Scientist: Which surface of the CRISPR system Cms protein Csm2, from Spirochaetales, does this 64-residue minibinder cover?

The target sequence is MTDNNQGKAAWRAGYNQRPVQQAANLPSLPSLLTENGKLNAELFKEELLTQIAKAIQNVSKSQMRKVFDEVKRHKFALEAGQKWEDIYPQVLMQKAKISYLCKRKSEDNKIDESYYNNLKKLIFQLADDCRSAEAYKAYATFLEALYGYYYEIARRK

The starting binder is MSEDFLKMTEEELEDYLDNAFNSLLSVLLKAVAKGMSEEDFFKFVDKFIDKYVATMKEWREANQ

Folding the sequences together gives this model.
């Protein structure tokens, strides 16, 4: 009967003291629009964008690009005159797709699960704030800025 | 889902499930246009995702 007790203690100590690969919590998000219906400048504070980028840091660049490009396409459709009522179902699509992506990635890589959960929370909060074409355009503009901060620190292709 | 999915490669199975998900979303978008609630929309989405998880778990156990 060798060092069973010592082996268990060492394993627990090492496991419990490993650097946590868990994502930081998302910060509180300002609204997309101010009360006057204008783009909310608080969304673009460097500290906020940096905090969010860290919270989603291990989401892969390819997945973040897909999210950004989809929202950008719908922004362009709104700018070209497509009605908000015709774009709104795509917001539900985005929420469904991120839910599926999050679950796929949690099955593949438990270490990155918390980052994908943060992305899902982020997208849901922003999408729920998208109540007009102007809010959606603000959402797309925010994602563009966020993508720039995220890309600087991304850890996955 | 037949037992045949257990013999697919992981890539083939994931492609199959992705296509099934996109097909579901196309049907659900039409239903939303006709008045389906957001709650019912996500009920179907969540049910598919549960099936995805169960399917992939079974596949991994059979294929290591």
């Amino acid at each position: 009967m060798t060092d069973n007790n010592q082996g268990k203690a060492a394993w627990r100590a090492g496991y419990n003291q490993r650097p946590v690969q868990q994502a930081a919590n998302l910060p509180s998000l300002p609204s997309l629009l101010t009360e006057n219906g204008k783009l909310n400048a608080e969304l673009f504070k460097e500290e906020l964008l940096t905090q969010i980028a860290k919270a989603i840091q291990n989401v892969s660049k390819s997945q973040m690009r897909k999210v950004f490009d989809e929202v950008k396409r719908h922004k362009f459709a709104l700018e070209a005159g497509q009605k908000w009522e015709d774009i709104y179902p795509q917001v539900l699509m985005q929420k469904a797709k991120i839910s599926y992506l999050c679950k796929r990635k949690s099955e593949d890589n438990k270490i990155d699960e918390s980052y994908y959960n943060n992305l899902k929370k982020l997208i849901f909060q922003l999408a729920d704030d998208c109540r007009s074409a102007e809010a959606y355009k603000a959402y797309a503009t925010f994602l563009e800025a966020l993508y720039g901060y995220y890309y600087e620190i991304a850890r996955r292709k | 889902m037949s037992e045949d999915f257990l013999k697919m490669t992981e890539e083939e199975l994931e492609d199959y499930l992705d296509n099934a998900f996109n097909s579901l979303l196309s049907v659900l978008l039409k239903a939303v246009a006709k008045g389906m609630s957001e709650e019912d929309f996500f009920k179907f989405v969540d049910k598919f995702i549960d099936k995805y998880v169960a399917t992939m778990k079974e596949w991994r156990e059979a294929n290591q």

Colleague: A helical face, with a largely hydrophobic patch at the target's L92, M93, A96 and Y100, bordered by charged residues such as K97, K103, R104 and D108. The binder lays its second and third helices across it. Residues we number above 64 belong to the target. All structures and binding changes here come from a computer model's assessment of each variant's interface, not from measurement.

Scientist: What do L25G and F42Y do to the starting design?

Colleague: Predicted binding is about the same. G25 gives up leucine's contact with the target's K97 and only grazes M93. Y42 leaves A96 and F124 but keeps K95 and hydrogen-bonds to the L92 backbone, which may compensate. The start remains the incumbent, our best design so far.

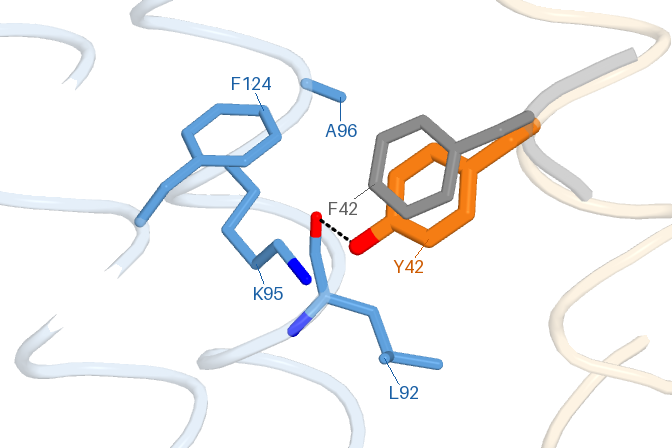
F42Y beside L92, K95, A96 and F124, with the old side chain gray, the new one orange and target residues blue. Only one of the repeated predictions is pictured each time, with dashes for its possible hydrogen bonds; the text follows the consensus of the predictions, so the two can differ.

Scientist: And F21A with F41Y?

Colleague: That design is expected to be a much weaker binder. F21 spans the target's A96, K97 and Y100, whereas alanine reaches only Y100. Y41 still meets L92 and A96, but brings a hydroxyl to a greasy spot. Either mutation could be responsible.

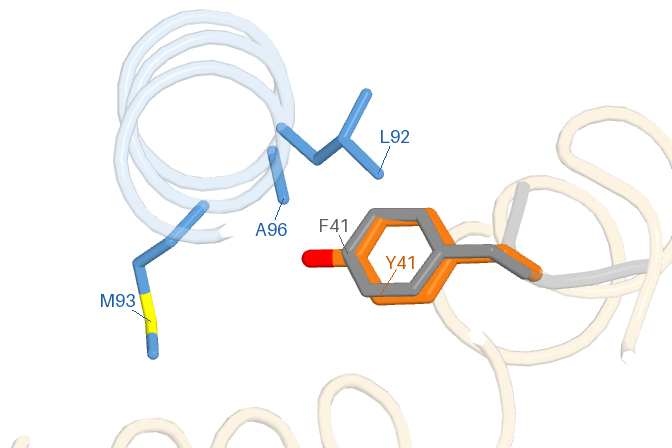
F41Y near the target's L92, M93 and A96.

Scientist: What about N22T, V45A and Q64A?

Colleague: Together they are predicted to boost binding, and this becomes the incumbent. N22 has no lasting target contact, while threonine rests against K97 and hydrogen-bonds to it. A45 loosens its contact with A96, and position 64 stays off the interface. The binder's D18 also trades a hydrogen bond to Y100 for a salt bridge with K66. The threonine is a plausible contributor, but its effect isn't isolated.

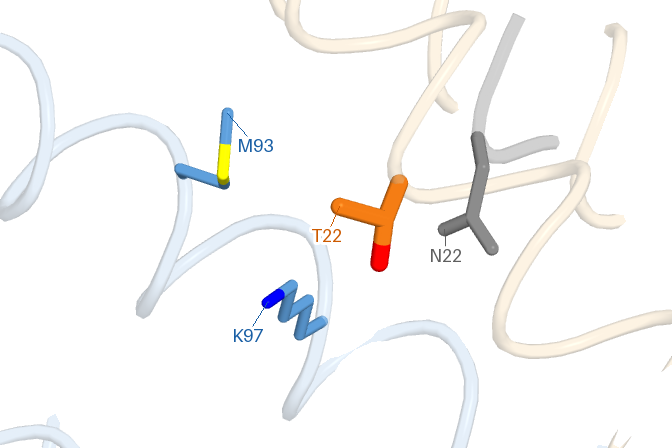
N22T beside the target's M93 and K97.

Scientist: How do F21N and D50L compare with that incumbent?

Colleague: They are predicted to diminish binding. Polar N21 keeps Y100 but loses A96, and L50 cannot replace aspartate's salt bridge to K103. Both losses may matter.

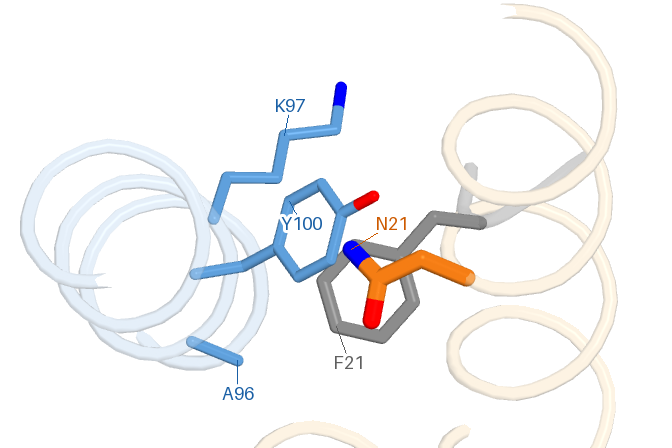
F21N with the target's A96, K97 and Y100.

Scientist: Suppose we take T22D and I49A.

Colleague: Expected binding hardly moves, so the incumbent stays. D22 swaps the hydrogen bond to K97 for a salt bridge. A49 retains Y100 but loses S99 and K103, while the binder's D46 picks up a salt bridge to K103. Charge pairing may offset the smaller hydrophobic surface.

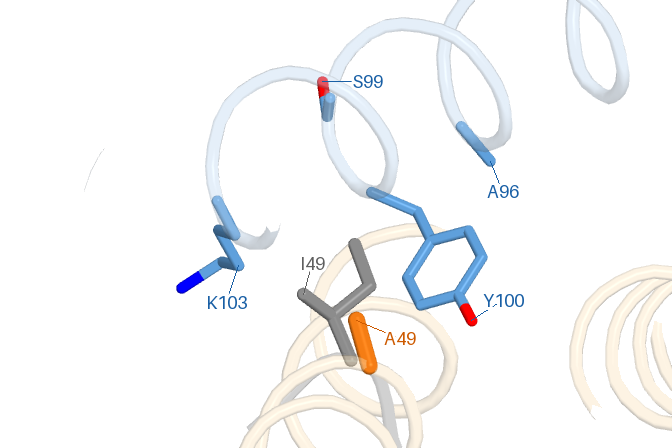
I49A facing the target's A96, S99, Y100 and K103.

Scientist: What happens with E14D, T22Q and F42Q?

Colleague: A much weaker binder is expected. D14 forms a salt bridge with R104, but Q22 loses the hydrogen bond to K97. Q42 abandons L92, K95 and A96 for F124 and a hydrogen bond to S99. New polar contacts seem a poor exchange for the ring's coverage, though three mutations share this result.

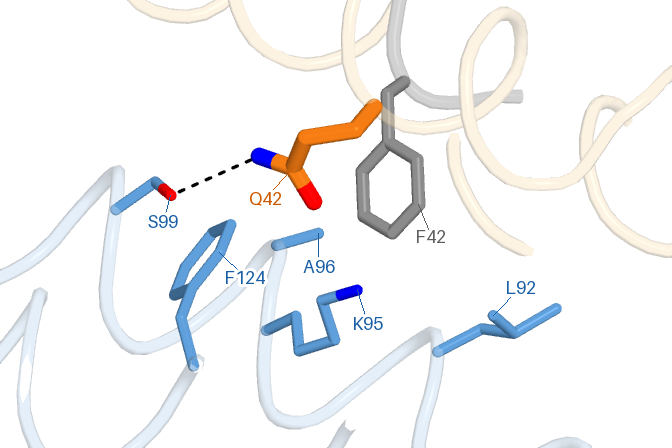
F42Q among the target's L92, K95, A96, S99 and F124.

Scientist: L17Y and I49M?

Colleague: The pair is predicted to diminish binding sharply. Y17 only brushes Y100, as leucine does, and M49 meets the same S99, Y100 and K103 as isoleucine. The binder's V53 loses Y100 and R104, hinting at a shifted fit, but the contacts don't explain so large a drop.

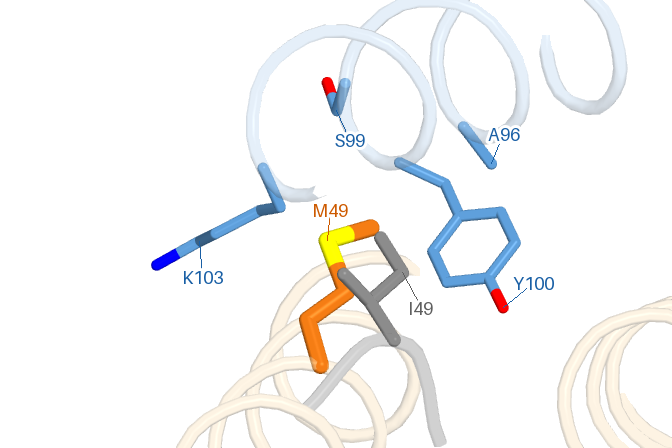
I49M against the target's A96, S99, Y100 and K103.

Scientist: How about T22H, L25W and V53E?

Colleague: This is expected to be a far weaker binder, and the model cannot place it reliably. In the incumbent, T22 bonds to K97, L25 lies over M93, A96 and K97, and V53 nestles among Y100, K103, R104 and E107. Tryptophan might crowd the patch and glutamate might repel E107, but that is conjecture.

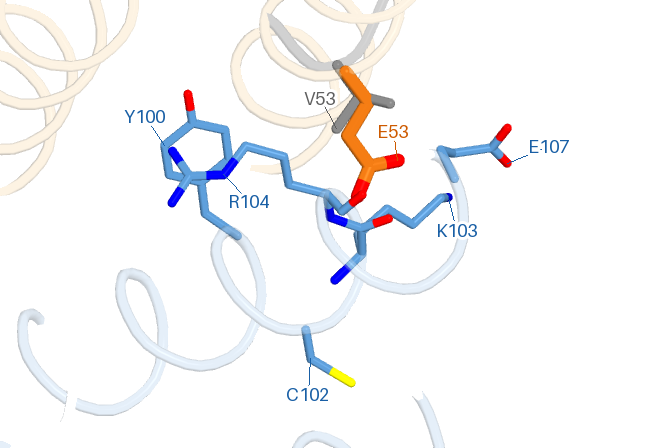
V53E laid onto the earlier design's pose, near the target's Y100, C102, K103, R104 and E107.

Scientist: What of S26D with F42L?

Colleague: Predicted binding falls steeply. D26 skims M93 just as serine does, and L42 keeps phenylalanine's partners, L92, K95 and A96, so the contacts reveal little. Leucine may fill that space less well than a ring, or a charge may be unwelcome beside M93.

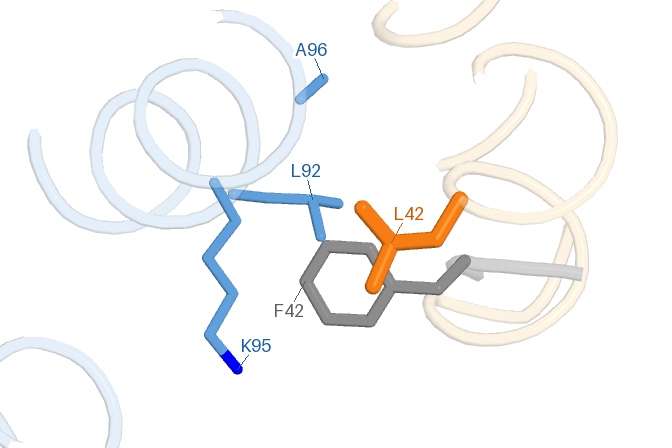
F42L beside the target's L92, K95 and A96.

Scientist: And S26D with F41N and R60F?

Colleague: These are predicted to diminish binding greatly, leaving no trustworthy arrangement to inspect. They replace the ring covering L92 and A96 with a small polar group, remove the arginine that pairs with D108, and put a charge near M93. Any could contribute.

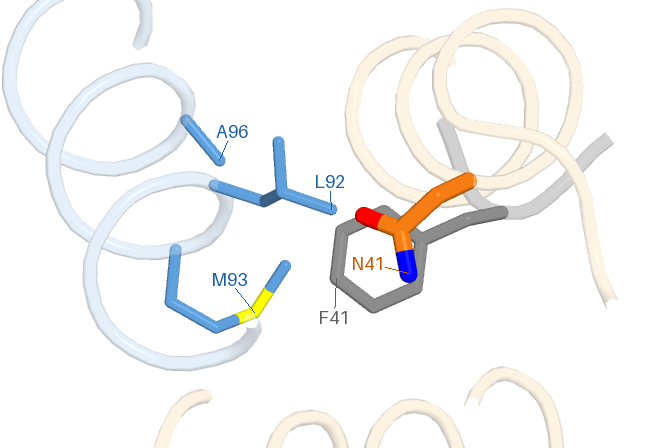
F41N near the target's L92, M93 and A96.

Scientist: What do L17M and L25I give?

Colleague: A much weaker binder is expected. M17 remains marginal to Y100, while I25 keeps M93 and A96 but loses K97. Glycine also loses K97 in a design that holds steady, so that seems an insufficient explanation. Isoleucine's branching near the backbone may fit badly, or position 17 may matter within the binder.

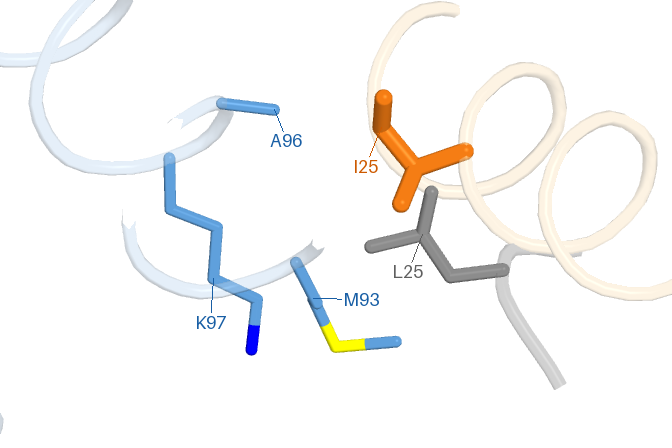
L25I with the target's M93, A96 and K97.

Scientist: Take F21I and D50Y.

Colleague: They are predicted to diminish binding substantially. I21 touches Y100 without reaching A96, and Y50 leans on K103 without a charge to pair with it. Hydrophobic bulk apparently cannot replace this combination of ring and salt bridge.

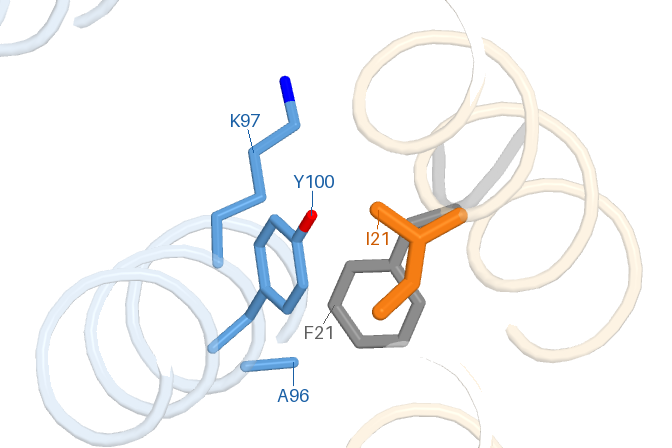
F21I facing the target's A96, K97 and Y100.

Scientist: E38L, F42V and I49M?

Colleague: Expect a far weaker binder. L38 loses glutamate's hydrogen bond to Y88 and scarcely reaches L92. V42 has no consistent target contact, and M49 trades K103 for A96. The L92 end of the patch is left less covered, a likely cost.

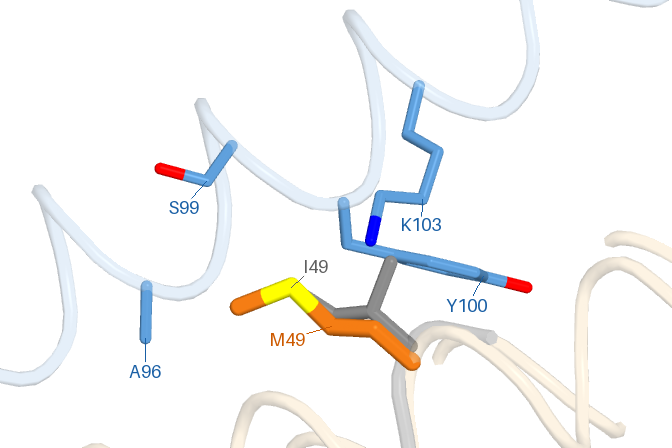
I49M near the target's A96, S99, Y100 and K103.

Scientist: What about E38A and F41L?

Colleague: Binding is predicted to diminish severely, and the model finds no convincing placement. Alanine cannot make E38's hydrogen bond to Y88, and leucine offers L92 and A96 less surface than F41 does. Shrinking two neighbors of L92 together may undermine that end.

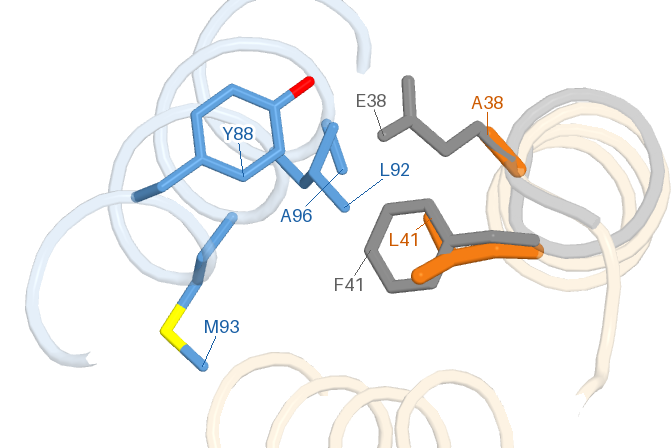
F41L and E38A laid onto the earlier design's pose, near the target's Y88, L92, M93 and A96.

Scientist: How do S26I and A33G fare?

Colleague: Predicted binding is essentially unchanged, and the incumbent stands. I26 makes fuller contact with M93 than serine does, a reasonable hydrophobic match with no evident reward. Position 33 has no regular target partner either way.

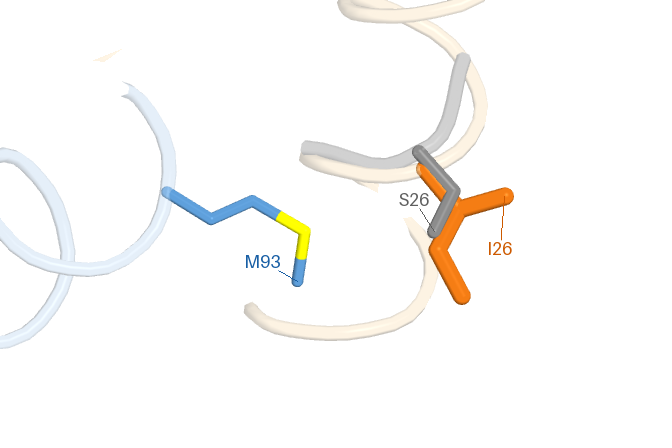
S26I beside the target's M93.

Scientist: And E14D with V53Y?

Colleague: That is expected to be a much weaker binder. D14 again bridges to R104, while Y53 keeps K103 and E107 but loses Y100 and R104. The ring may be too large for valine's niche, although E14D appears in both designs with steep drops and could itself be costly.

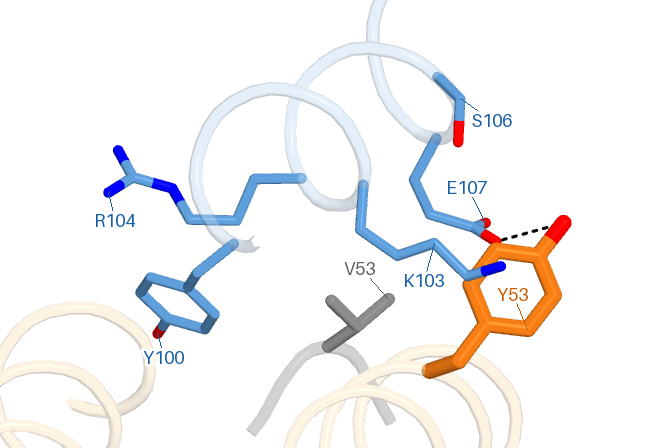
V53Y among the target's Y100, K103, R104, S106 and E107.

Scientist: What do D18E and M56L do?

Colleague: This design is expected to be a stronger binder and becomes the incumbent. E18 keeps the salt bridge to K66 and drops the one to R104. L56 settles against R104, which methionine only grazes. Leucine may suit arginine's hydrocarbon stem, and the longer acid may reach K66 more comfortably, but neither is tested alone.

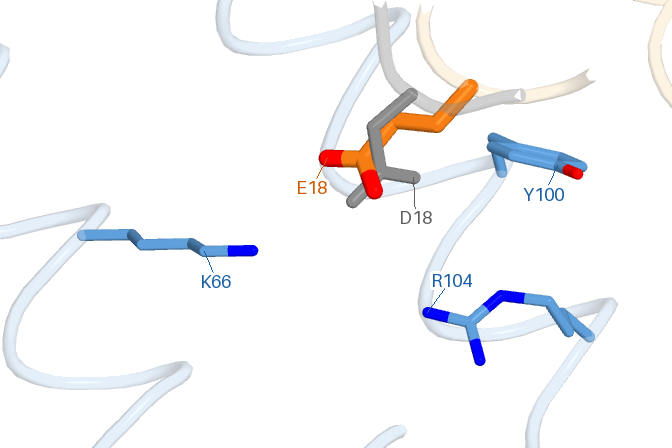
D18E with the target's K66, Y100 and R104.

Scientist: On that background, S26I and F48K?

Colleague: No real change in binding is predicted, so neither is kept. Here I26 just brushes M93, like serine. Position 48 has no persistent target contact before or after, which may be why a charge is tolerated.

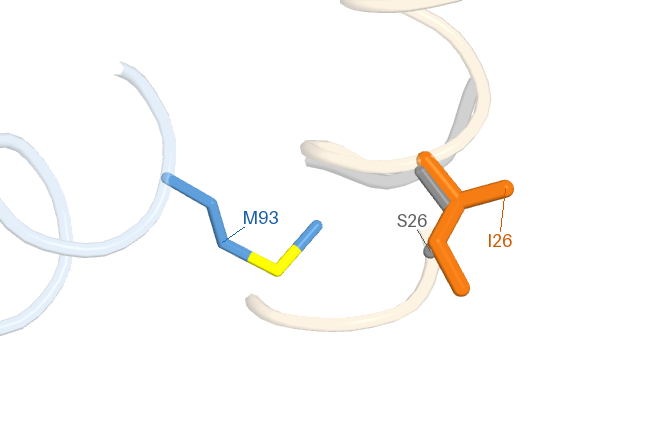
S26I next to the target's M93.

Scientist: Which design comes out best, and what does this target want?

Colleague: The best carries D18E, N22T, V45A, M56L and Q64A. It is expected to be a stronger binder than the start, and its interface is modelled with confidence.

Its sequence is MSEDFLKMTEEELEDYLENAFTSLLSVLLKAVAKGMSEEDFFKFADKFIDKYVATLKEWREANA

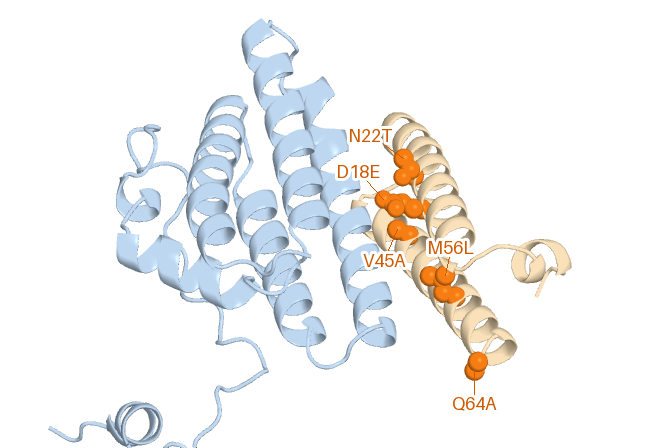
The final complex, with the target pale blue, the binder pale orange and side chains that differ from the start as orange spheres.

Colleague: The predictions favor a hydrophobic center, with the binder's F21 over A96 and Y100, F41 over L92 and A96, and an aromatic ring at 42 beside L92 and K95. L25 and L29 cover M93, while I49, Y52 and compact V53 surround Y100, and L56 meets R104.

At the rim they favor matched polar partners: E18 for K66, E38 for Y88, D50 for K103, R60 for D108, and threonine or aspartate at 22 near K97.

Since mutations always come in groups, the warnings are inferences. The predictions argue against losing the rings at 21, 41 and 42, or using tyrosine at 41, tryptophan or isoleucine at 25, methionine at 49, or tyrosine or glutamate at 53. Designs that replace L17, E38 or D50, or put aspartate at 14 or 26, also fare poorly. Smaller side chains can be tolerated at 25, 45 and 49, so the predictions seem to favor a good fit over added bulk.